# Side-chain preferences of a minibinder against an Hsp90 activator homologue-like protein

Target sequence: MSTPPAETRTDPDGGTTIVWRREYPDPLDDVWAAITDSERLGRWIGTWTGEPRVGGTVSFTMTGEVDAGGEVADPVDVRILACDPPRQLVVEMPESEERSWRLDLTVEPAGSGAVLVFAQRLADGLRREDVEAGWRWYLDRLEASLHGTPMPDWAAYA

Starting binder sequence: KKLKVRIHIFAWFLQIPEEVLRQIAQIIAENGGKELTDEVKEQIREILEKNDISEYFIRLILEIIKDRIENGFSVEEILEHLLKHFGPDRPR

This is the structural model for those sequences.
């Protein structure tokens, strides 16, 4: 039921990346759509608008935290650093003018199914425990969105 | 809404004790509520470090306080904002 523990990777520049792996029986293209199509993404984390292209931005509205008692955030310009459909999406999500989160979503074939490899480069001063419960919750929400099952309750993750 | 500092998804999950956020508000009030001096920042940082808040979120919280002061919010309004986004888990 719970996500396998995240793994820690030391990057070539000495920084840290946290990696989650999630296997799905769903076809690769369905998993890819769940992370790239705005309506599909909106089922578990948020929606986007604009003209996606590498080197450009889309306007992202994070809506998932409403289900944890938060509010819908104002839209943010998320930069697309790389996109190789249907395998890889790398984005930069701003936190402030000087800080952003870099997220790499890679989808690998696994028989008739797929594996999502979700990796976050930790920003300066950010710790694994700061993000682990939140991403475990969101990735479980992604799974629920793929299968049409009830969304997990944040209380079980807090 | 002129907050120039984005509150990211995991700020809601931080769950800083209410008494800690009230201590921060008290420090701001005792220093006039009009300026976030280096001395006030250090006092706030020390409280947050004692409560195991990462350097990343300490910097975020300080930027939010600075923004609220610069936009003329009262200390009580700043405390309400901090409680909303960083306080104990409070589903409605």
């Amino acid at each position: 039921m719970s996500t396998p523990p995240a793994e820690t990777r030391t990057d070539p520049d000495g920084g840290t990346t946290i990696v989650w792996r999630r296997e799905y029986p769903d076809p690769l293209d369905d998993v890819w759509a769940a992370i790239t199509d705005s309506e599909r993404l909106g089922r578990w984390i948020g929606t986007w608008t604009g003209e996606p292209r590498v080197g450009g931005t889309v306007s992202f509205t994070m809506t998932g935290e409403v289900d944890a008692g938060g509010e819908v955030a104002d839209p943010v310009d998320v930069r697309i650093l790389a996109c190789d459909p249907p395998r890889q999406l790398v984005v930069e999500m701003p936190e402030s003018e000087e800080r952003s989160w870099r997220l790499d979503l890679t989808v690998e074939p696994a028989g008739s199914g797929a594996v999502l490899v979700f990796a976050q480069r930790l920003a300066d001063g950010l710790r694994r425990e700061d993000v682990e419960a939140g991403w475990r919750w969101y990735l479980d929400r992604l799974e629920a969105s793929l299968h049409g099952t009830p969304m997990p309750d944040w209380a079980a993750y807090a | 809404k002129k907050l120039k500092v984005r509150i990211h998804i995991f700020a809601w999950f931080l769950q800083i004790p209410e008494e800690v956020l009230r201590q921060i508000a008290q420090i701001i009030a005792e220093n006039g509520g009009k300026e976030l001096t280096d001395e006030v920042k250090e006092q706030i940082r020390e409280i947050l470090e004692k409560n195991d808040i990462s350097e990343y979120f300490i910097r975020l919280i300080l930027e939010i306080i600075k923004d609220r002061i610069e936009n003329g919010f009262s200390v009580e309004e700043i405390l309400e904002h901090l409680l909303k986004h960083f306080g104990p888990d409070r589903p409605r």

The target is an Activator of Hsp90 ATPase homologue 1/2-like C-terminal domain-containing protein from Actinomycetes. Helix 1 of the 92-residue binder rests on a largely nonpolar surface formed by the target's Met62, Trp101, Trp135 and Tyr138, beside the loop containing Glu65 and Ala68. Helix 4 and the residues just before it meet the target's Arg99 and the stretch from Ala123 to Asp130.

All structures and binding effects described here are computed, not measured. Each variant is compared with the parent sequence, the best design up to that point.

## Helix 4 and the flanking loops

The I53T/R59F variant's engagement with the target is predicted to fade. Binder position 53 only grazes target Arg127 with either residue. Arg59 forms a salt bridge and a backbone hydrogen bond with target Asp124, whereas phenylalanine merely leans on target Arg99, and the binder shifts. Losing the charge pair may outweigh relieving the repulsion between the arginines.

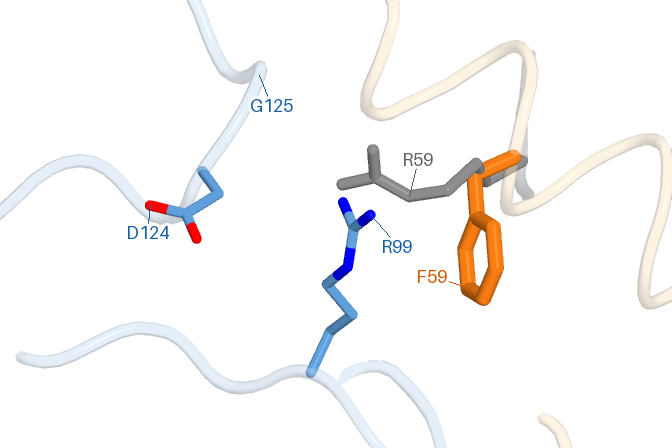
R59F beside target Arg99, Asp124 and Gly125, with the old side chain gray, the new one orange and target residues blue. Only one of the repeated predictions is pictured each time, with dashes for its possible hydrogen bonds; some don't hold up in repeat predictions, and the text doesn't count them.

As far as predicted binding goes, R6F/D52N/Y56D/K84H is severely detrimental. No reliable complex emerges. The edits remove the binder's salt bridges to target Arg127 and Glu71, along with the arginine that hydrogen-bonds to the target backbone at Asp74 and Pro75. They also put a small acid in place of binder Tyr56, whose ring nestles among target Arg99, Trp101 and Leu126. Any of these could contribute.

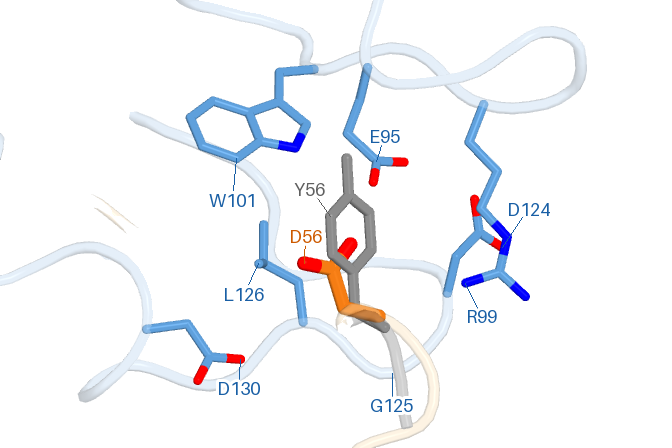
Y56D among target Arg99, Trp101 and Leu126.

The complex bearing V5L/E55S is likely about as tight as that of the parent sequence, which is retained. Binder Val5 brushes target Glu95 and leucine finds no lasting partner, while position 55 stays at the fringe of target Gly125. Both appear peripheral in this pose.

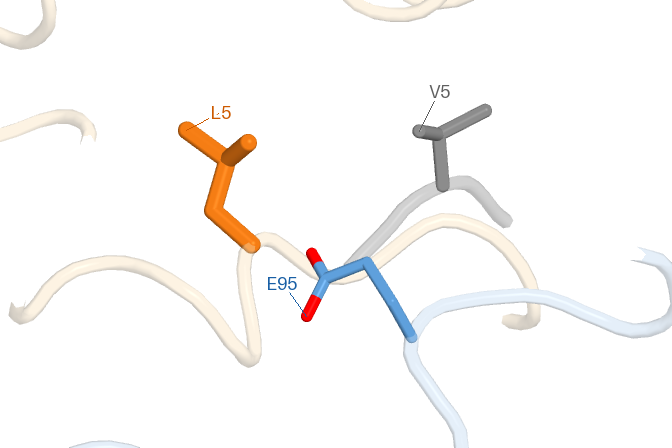
V5L near target Glu95, with the old binder laid onto the new pose.

## The aromatic residues of helices 1 and 4

With F10Y/F13W/S54F/K84R applied, binding is expected to fall sharply. The binder can no longer be placed with confidence. In the parent sequence, Phe10 sits among target Trp101, Val131, Trp135 and Tyr138, Phe13 lies against Gly134, and Ser54 hydrogen-bonds to Asp130. Enlarging all of them may crowd the site, although Arg84 preserves the charge facing target Glu71.

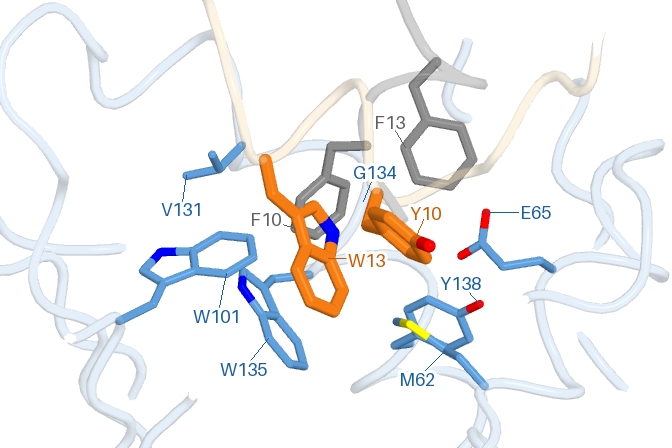
F10Y and F13W near target Trp101, Gly134, Trp135 and Tyr138.

Within the binder, the F57Y/R59K change decreases predicted affinity. Tyr57 keeps the phenylalanine's contact with target Asp130 but loses Leu126. Lys59 remains positive yet no longer pairs with target Asp124, suggesting that arginine's reach or hydrogen-bonding geometry matters here.

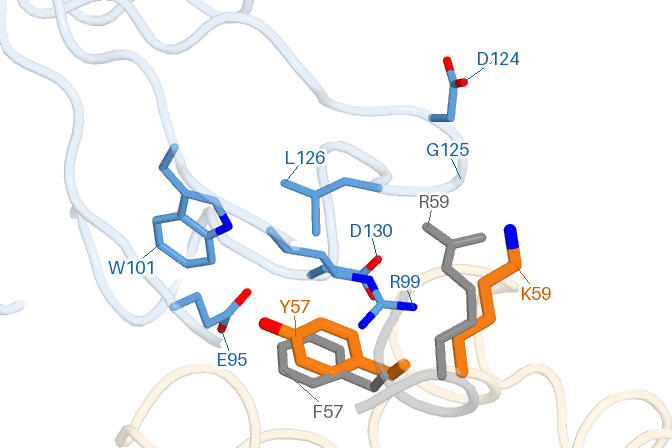
R59K and F57Y near target Arg99, Asp124, Leu126 and Asp130.

The R6L/Y56N variant's engagement with the target likely fades drastically. No dependable pose is found. Leucine cannot donate the side-chain hydrogen bonds of binder Arg6, and asparagine lacks the broad ring of Tyr56. Because these positions again change together, their effects cannot be separated.

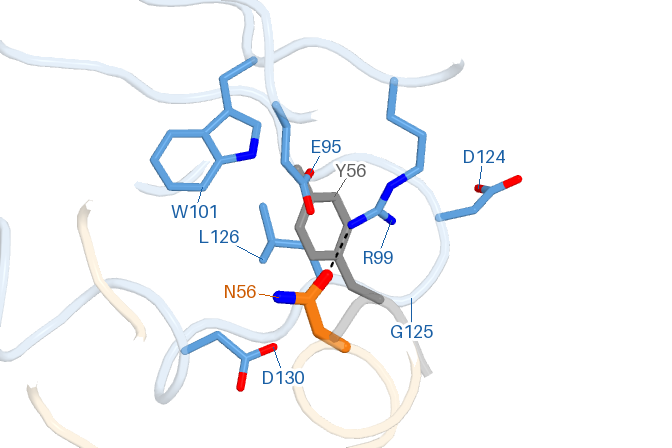
Y56N among target Arg99, Trp101 and Leu126.

For modelled binding, H8P/F10Y/Y56F/F57M is detrimental. Binder Pro8 gives up the histidine's contact with target Met93, Tyr10 loses Gly134, Trp135 and Tyr138, and Met57 loses Leu126. Phe56 still lies along target Ala123, Gly125 and Leu126 but has no hydroxyl to bond with Trp101. A hydroxyl thus seems useful at binder position 56 and unwelcome at position 10.

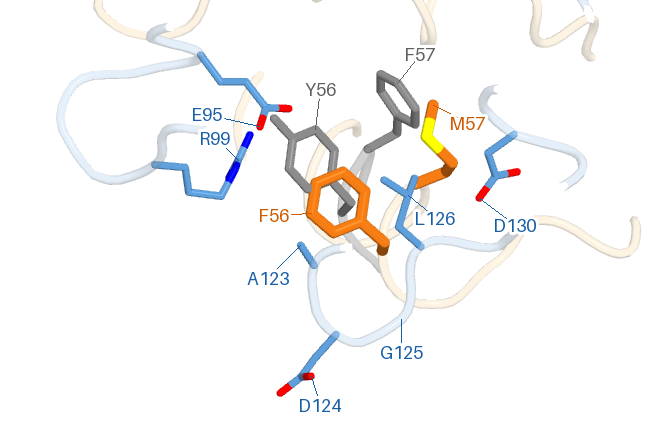
Y56F and F57M near target Ala123, Gly125, Leu126 and Asp130.

## The N-terminal loop and neighbouring contacts

The complex bearing K1N/R6I/E55S/F57Y is likely far looser than that of the parent sequence. Its arrangement is too uncertain to interpret. Binder Lys1 has no stable contact to lose and E55S appeared in a neutral variant, so suspicion falls on the lost hydrogen bonds of Arg6 and the hydroxyl added at position 57.

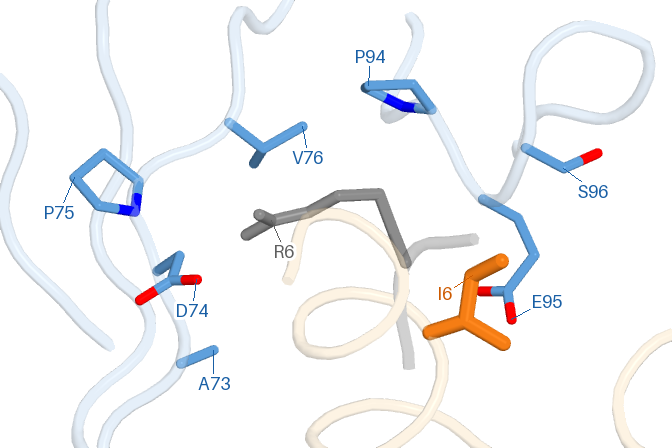
R6I near target Asp74, Pro75 and Val76, with the variant laid onto the earlier design's pose.

With R6N/W12V/Q15M/S54Y applied, binding is presumably reduced. Binder Asn6 stays against target Val76 but exchanges the hydrogen bonds to Asp74 and Pro75 for a backbone bond with Glu95. Val12 loses the tryptophan's hold on target Ala68 to Gly70, and Met15 has no consistent partner. Tyr54 preserves the serine's hydrogen bond to target Asp130, though the nearby salt bridge from binder Asp52 to target Arg127 disappears.

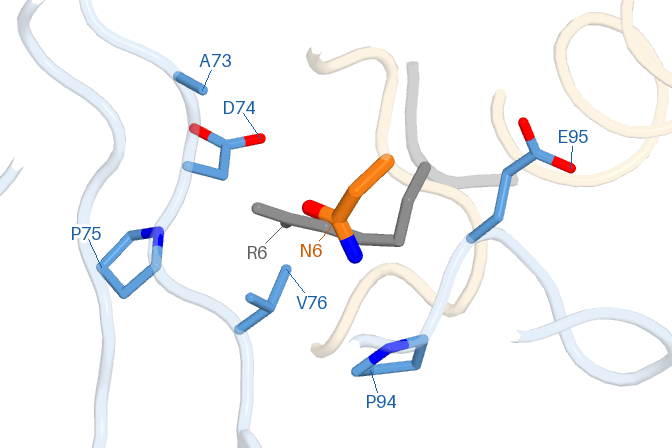
R6N near target Asp74, Pro75, Val76 and Glu95.

The F57M/R59F change lowers the binder's computed affinity. The pose moves, Met57 lacks the contact with target Leu126, and Phe59 rests on target Ser96 and Arg99 instead of pairing with Asp124. As before, added nonpolar contact does not appear to compensate.

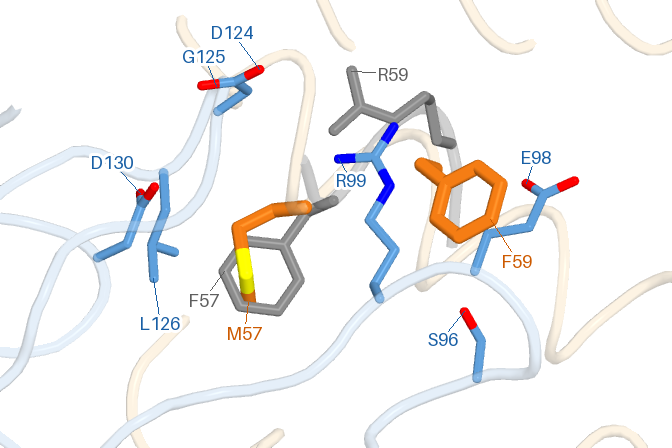
R59F and F57M near target Ser96, Arg99, Asp124 and Asp130.

The H8R/W12Y/F57N/D89F variant's engagement with the target likely weakens. In a shifted pose, binder Arg8 trades target Met93 for Val76 and Pro94, Tyr12 moves to Glu65 and Glu71, and Phe89 gains Ala68 and Trp154. However, Asn57 scarcely reaches target Asp130, and binder Phe10 loses Val131 and Gly134. The new contacts may come at the expense of established ones.

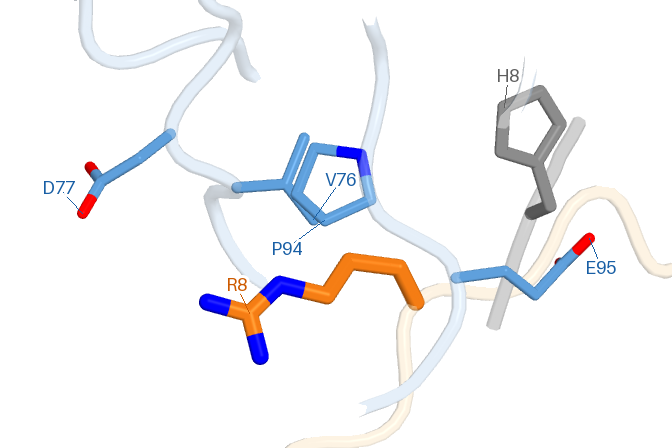
H8R near target Val76, Pro94 and Glu95, with the old binder laid onto the new pose.

## Helix 1 and the rim of the site

As far as binding goes, E55R/D89E is predicted to be detrimental. Binder Arg55 settles closer against target Gly125, while Glu89 loses the aspartate's faint contact with Trp154. These small local changes do not explain the result, although binder His8 also parts from target Met93, and Trp12 from Ala68.

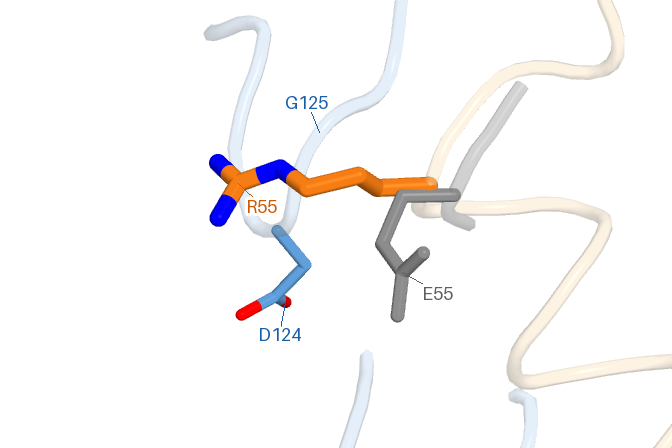
E55R beside target Asp124 and Gly125.

The complex bearing F13Q/E63K is likely much looser than that of the parent sequence. The prediction yields no trustworthy arrangement. Binder Gln13 offers a polar amide to target Gly134, Trp137 and Trp154, and Lys63 puts a positive charge near target Arg99. Either mismatch could be responsible.

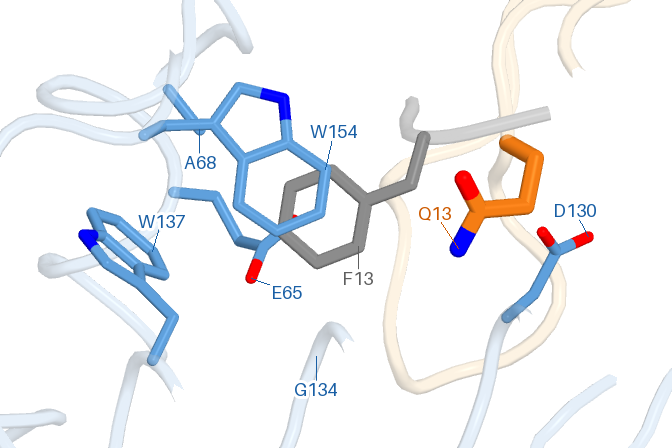
F13Q near target Gly134, Trp137 and Trp154.

With K1R/F10T/E55D/F57Q applied, binding is expected to be greatly reduced. Again no clear pose forms. The edits at binder positions 1 and 55 are conservative and peripheral, so the likelier cause is the loss of both rings. Threonine is probably too small for the pocket at target Trp101 and Trp135, and glutamine too polar for Leu126.

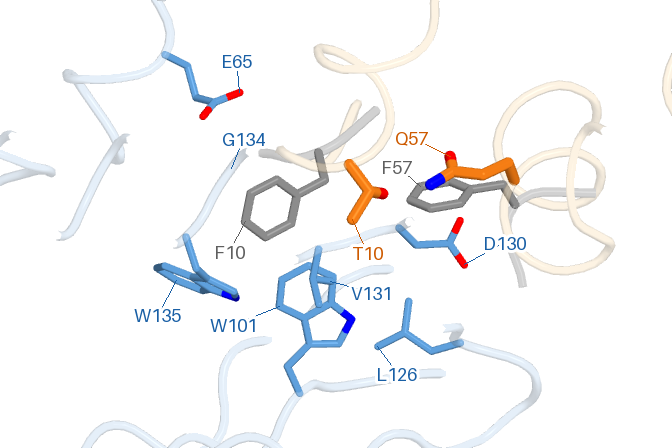
F10T and F57Q near target Trp101, Leu126, Asp130 and Trp135.

Within the binder, the V5T/F13L/D67E/R68L change increases predicted affinity. This variant becomes the parent sequence. Leu13 keeps target Trp154 but releases Gly134 and Trp137, and binder Trp12 gains contact with Glu65. Binder Thr5, Glu67 and Leu68 make no persistent target contacts, so the contacts leave the gain unexplained.

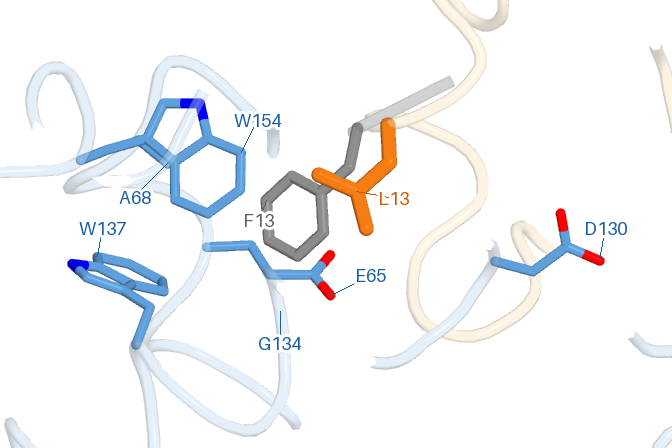
F13L near target Gly134, Trp137 and Trp154.

## The target's Ala68 loop and Trp154 surface

The I64V/H85L variant's engagement with the target likely intensifies. Both edits are carried forward. Neither binder position had a stable contact, but the pose shifts and Val64 and Leu85 both meet target Ala68. Binder Leu3 joins them and Thr5 hydrogen-bonds to the Ala68 backbone, while Trp12 leaves the loop. A nonpolar cradle around the alanine plausibly accounts for the gain, though neither edit is tested alone.

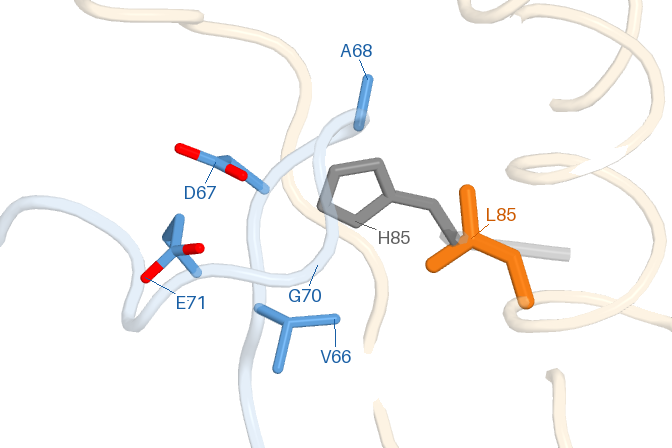
H85L beside target Val66, Asp67 and Ala68.

For computed binding, K2M/R6K/I9V/E67Y is strongly detrimental. Binder Met2 forfeits a salt bridge with target Asp74, and Lys6 loses the arginine's salt bridge with Glu65 and hydrogen bond to Pro94. Val9 moves from target Trp137, Tyr138 and Trp154 to Met62 and Trp101, while binder Tyr67 finds no partner. The shifted binder also loses the hold of Leu3 and Thr5 on target Ala68, suggesting that the N-terminal contacts depend on one another.

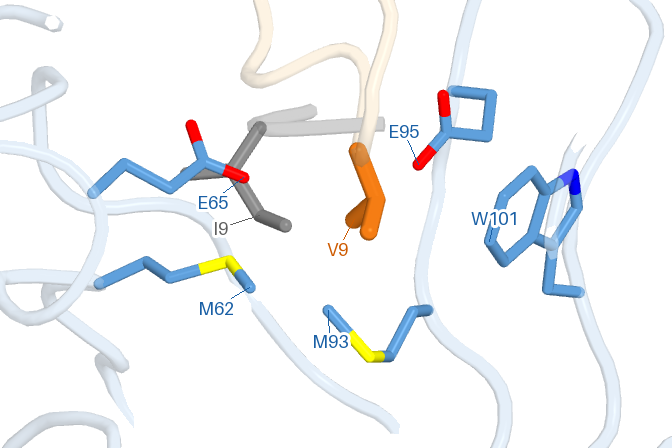
I9V near target Met62, Glu95 and Trp101, with the old binder laid onto the new pose.

The complex bearing K1R/L13F is likely little different from that of the parent sequence, which stays in place. Binder position 1 remains unengaged. Phe13 adds target Gly134, Tyr157 and Ala158 to the leucine's Ala133 and Trp154, but binder His8 loses its hydrogen bond to target Glu65. Either hydrophobic residue appears adequate at position 13.

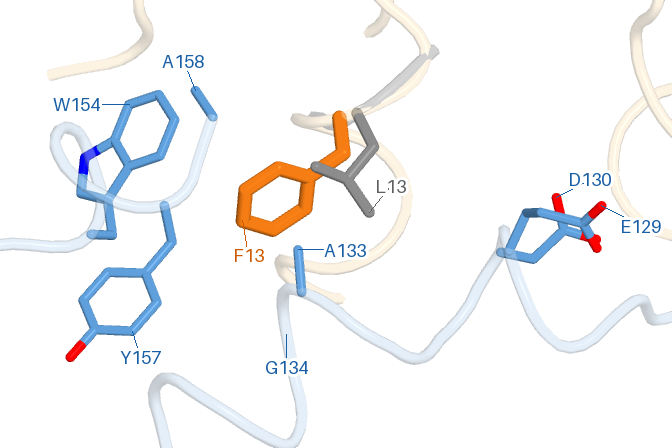
L13F near target Ala133, Gly134, Trp154 and Tyr157.

## The interface as a whole

The best design carries V5T, F13L, I64V, D67E, R68L and H85L. It has a confidently modelled interface and is predicted to bind far better than the starting binder.

Final binder sequence: KKLKTRIHIFAWLLQIPEEVLRQIAQIIAENGGKELTDEVKEQIREILEKNDISEYFIRLILEVIKELIENGFSVEEILEHLLKLFGPDRPR

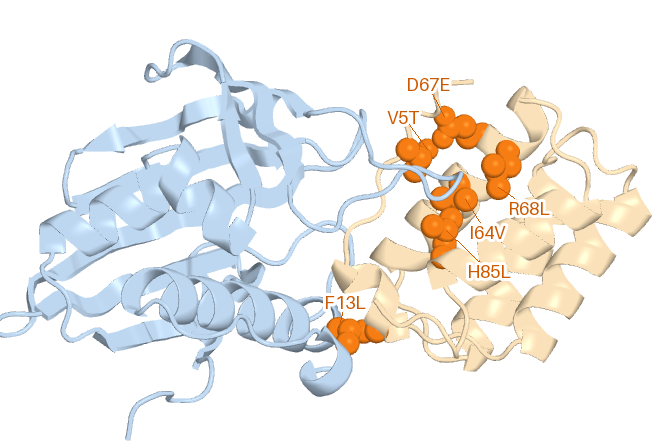
The final complex, with the target pale blue, the binder pale orange and side chains that differ from the start as orange spheres.

Because edits come in groups, individual preferences remain inferences. The predictions favor a hydrophobic helix 1, with Ile9 against target Trp137 and Tyr138, Phe10 in the Trp101/Trp135 pocket, and leucine or phenylalanine at position 13 beside Trp154. On helix 4 they favor Tyr56, which hydrogen-bonds to target Trp101, together with Phe57 and Arg59, although the latter no longer pairs with Asp124 in the final pose. Target Ala68 is best surrounded by aliphatic side chains at binder positions 3, 64, 68 and 85.

Around this core, the predictions favor complementary polar partners: binder Lys2 for target Asp74, Arg6 and His8 for Glu65, Asp52 for Arg127, Ser54 for Asp130, and Glu63 for Arg99. They argue against replacing binder Arg6, even with lysine, against small or polar substitutes for the rings at positions 10, 56 and 57, and against adding a hydroxyl to Phe10 or Phe57.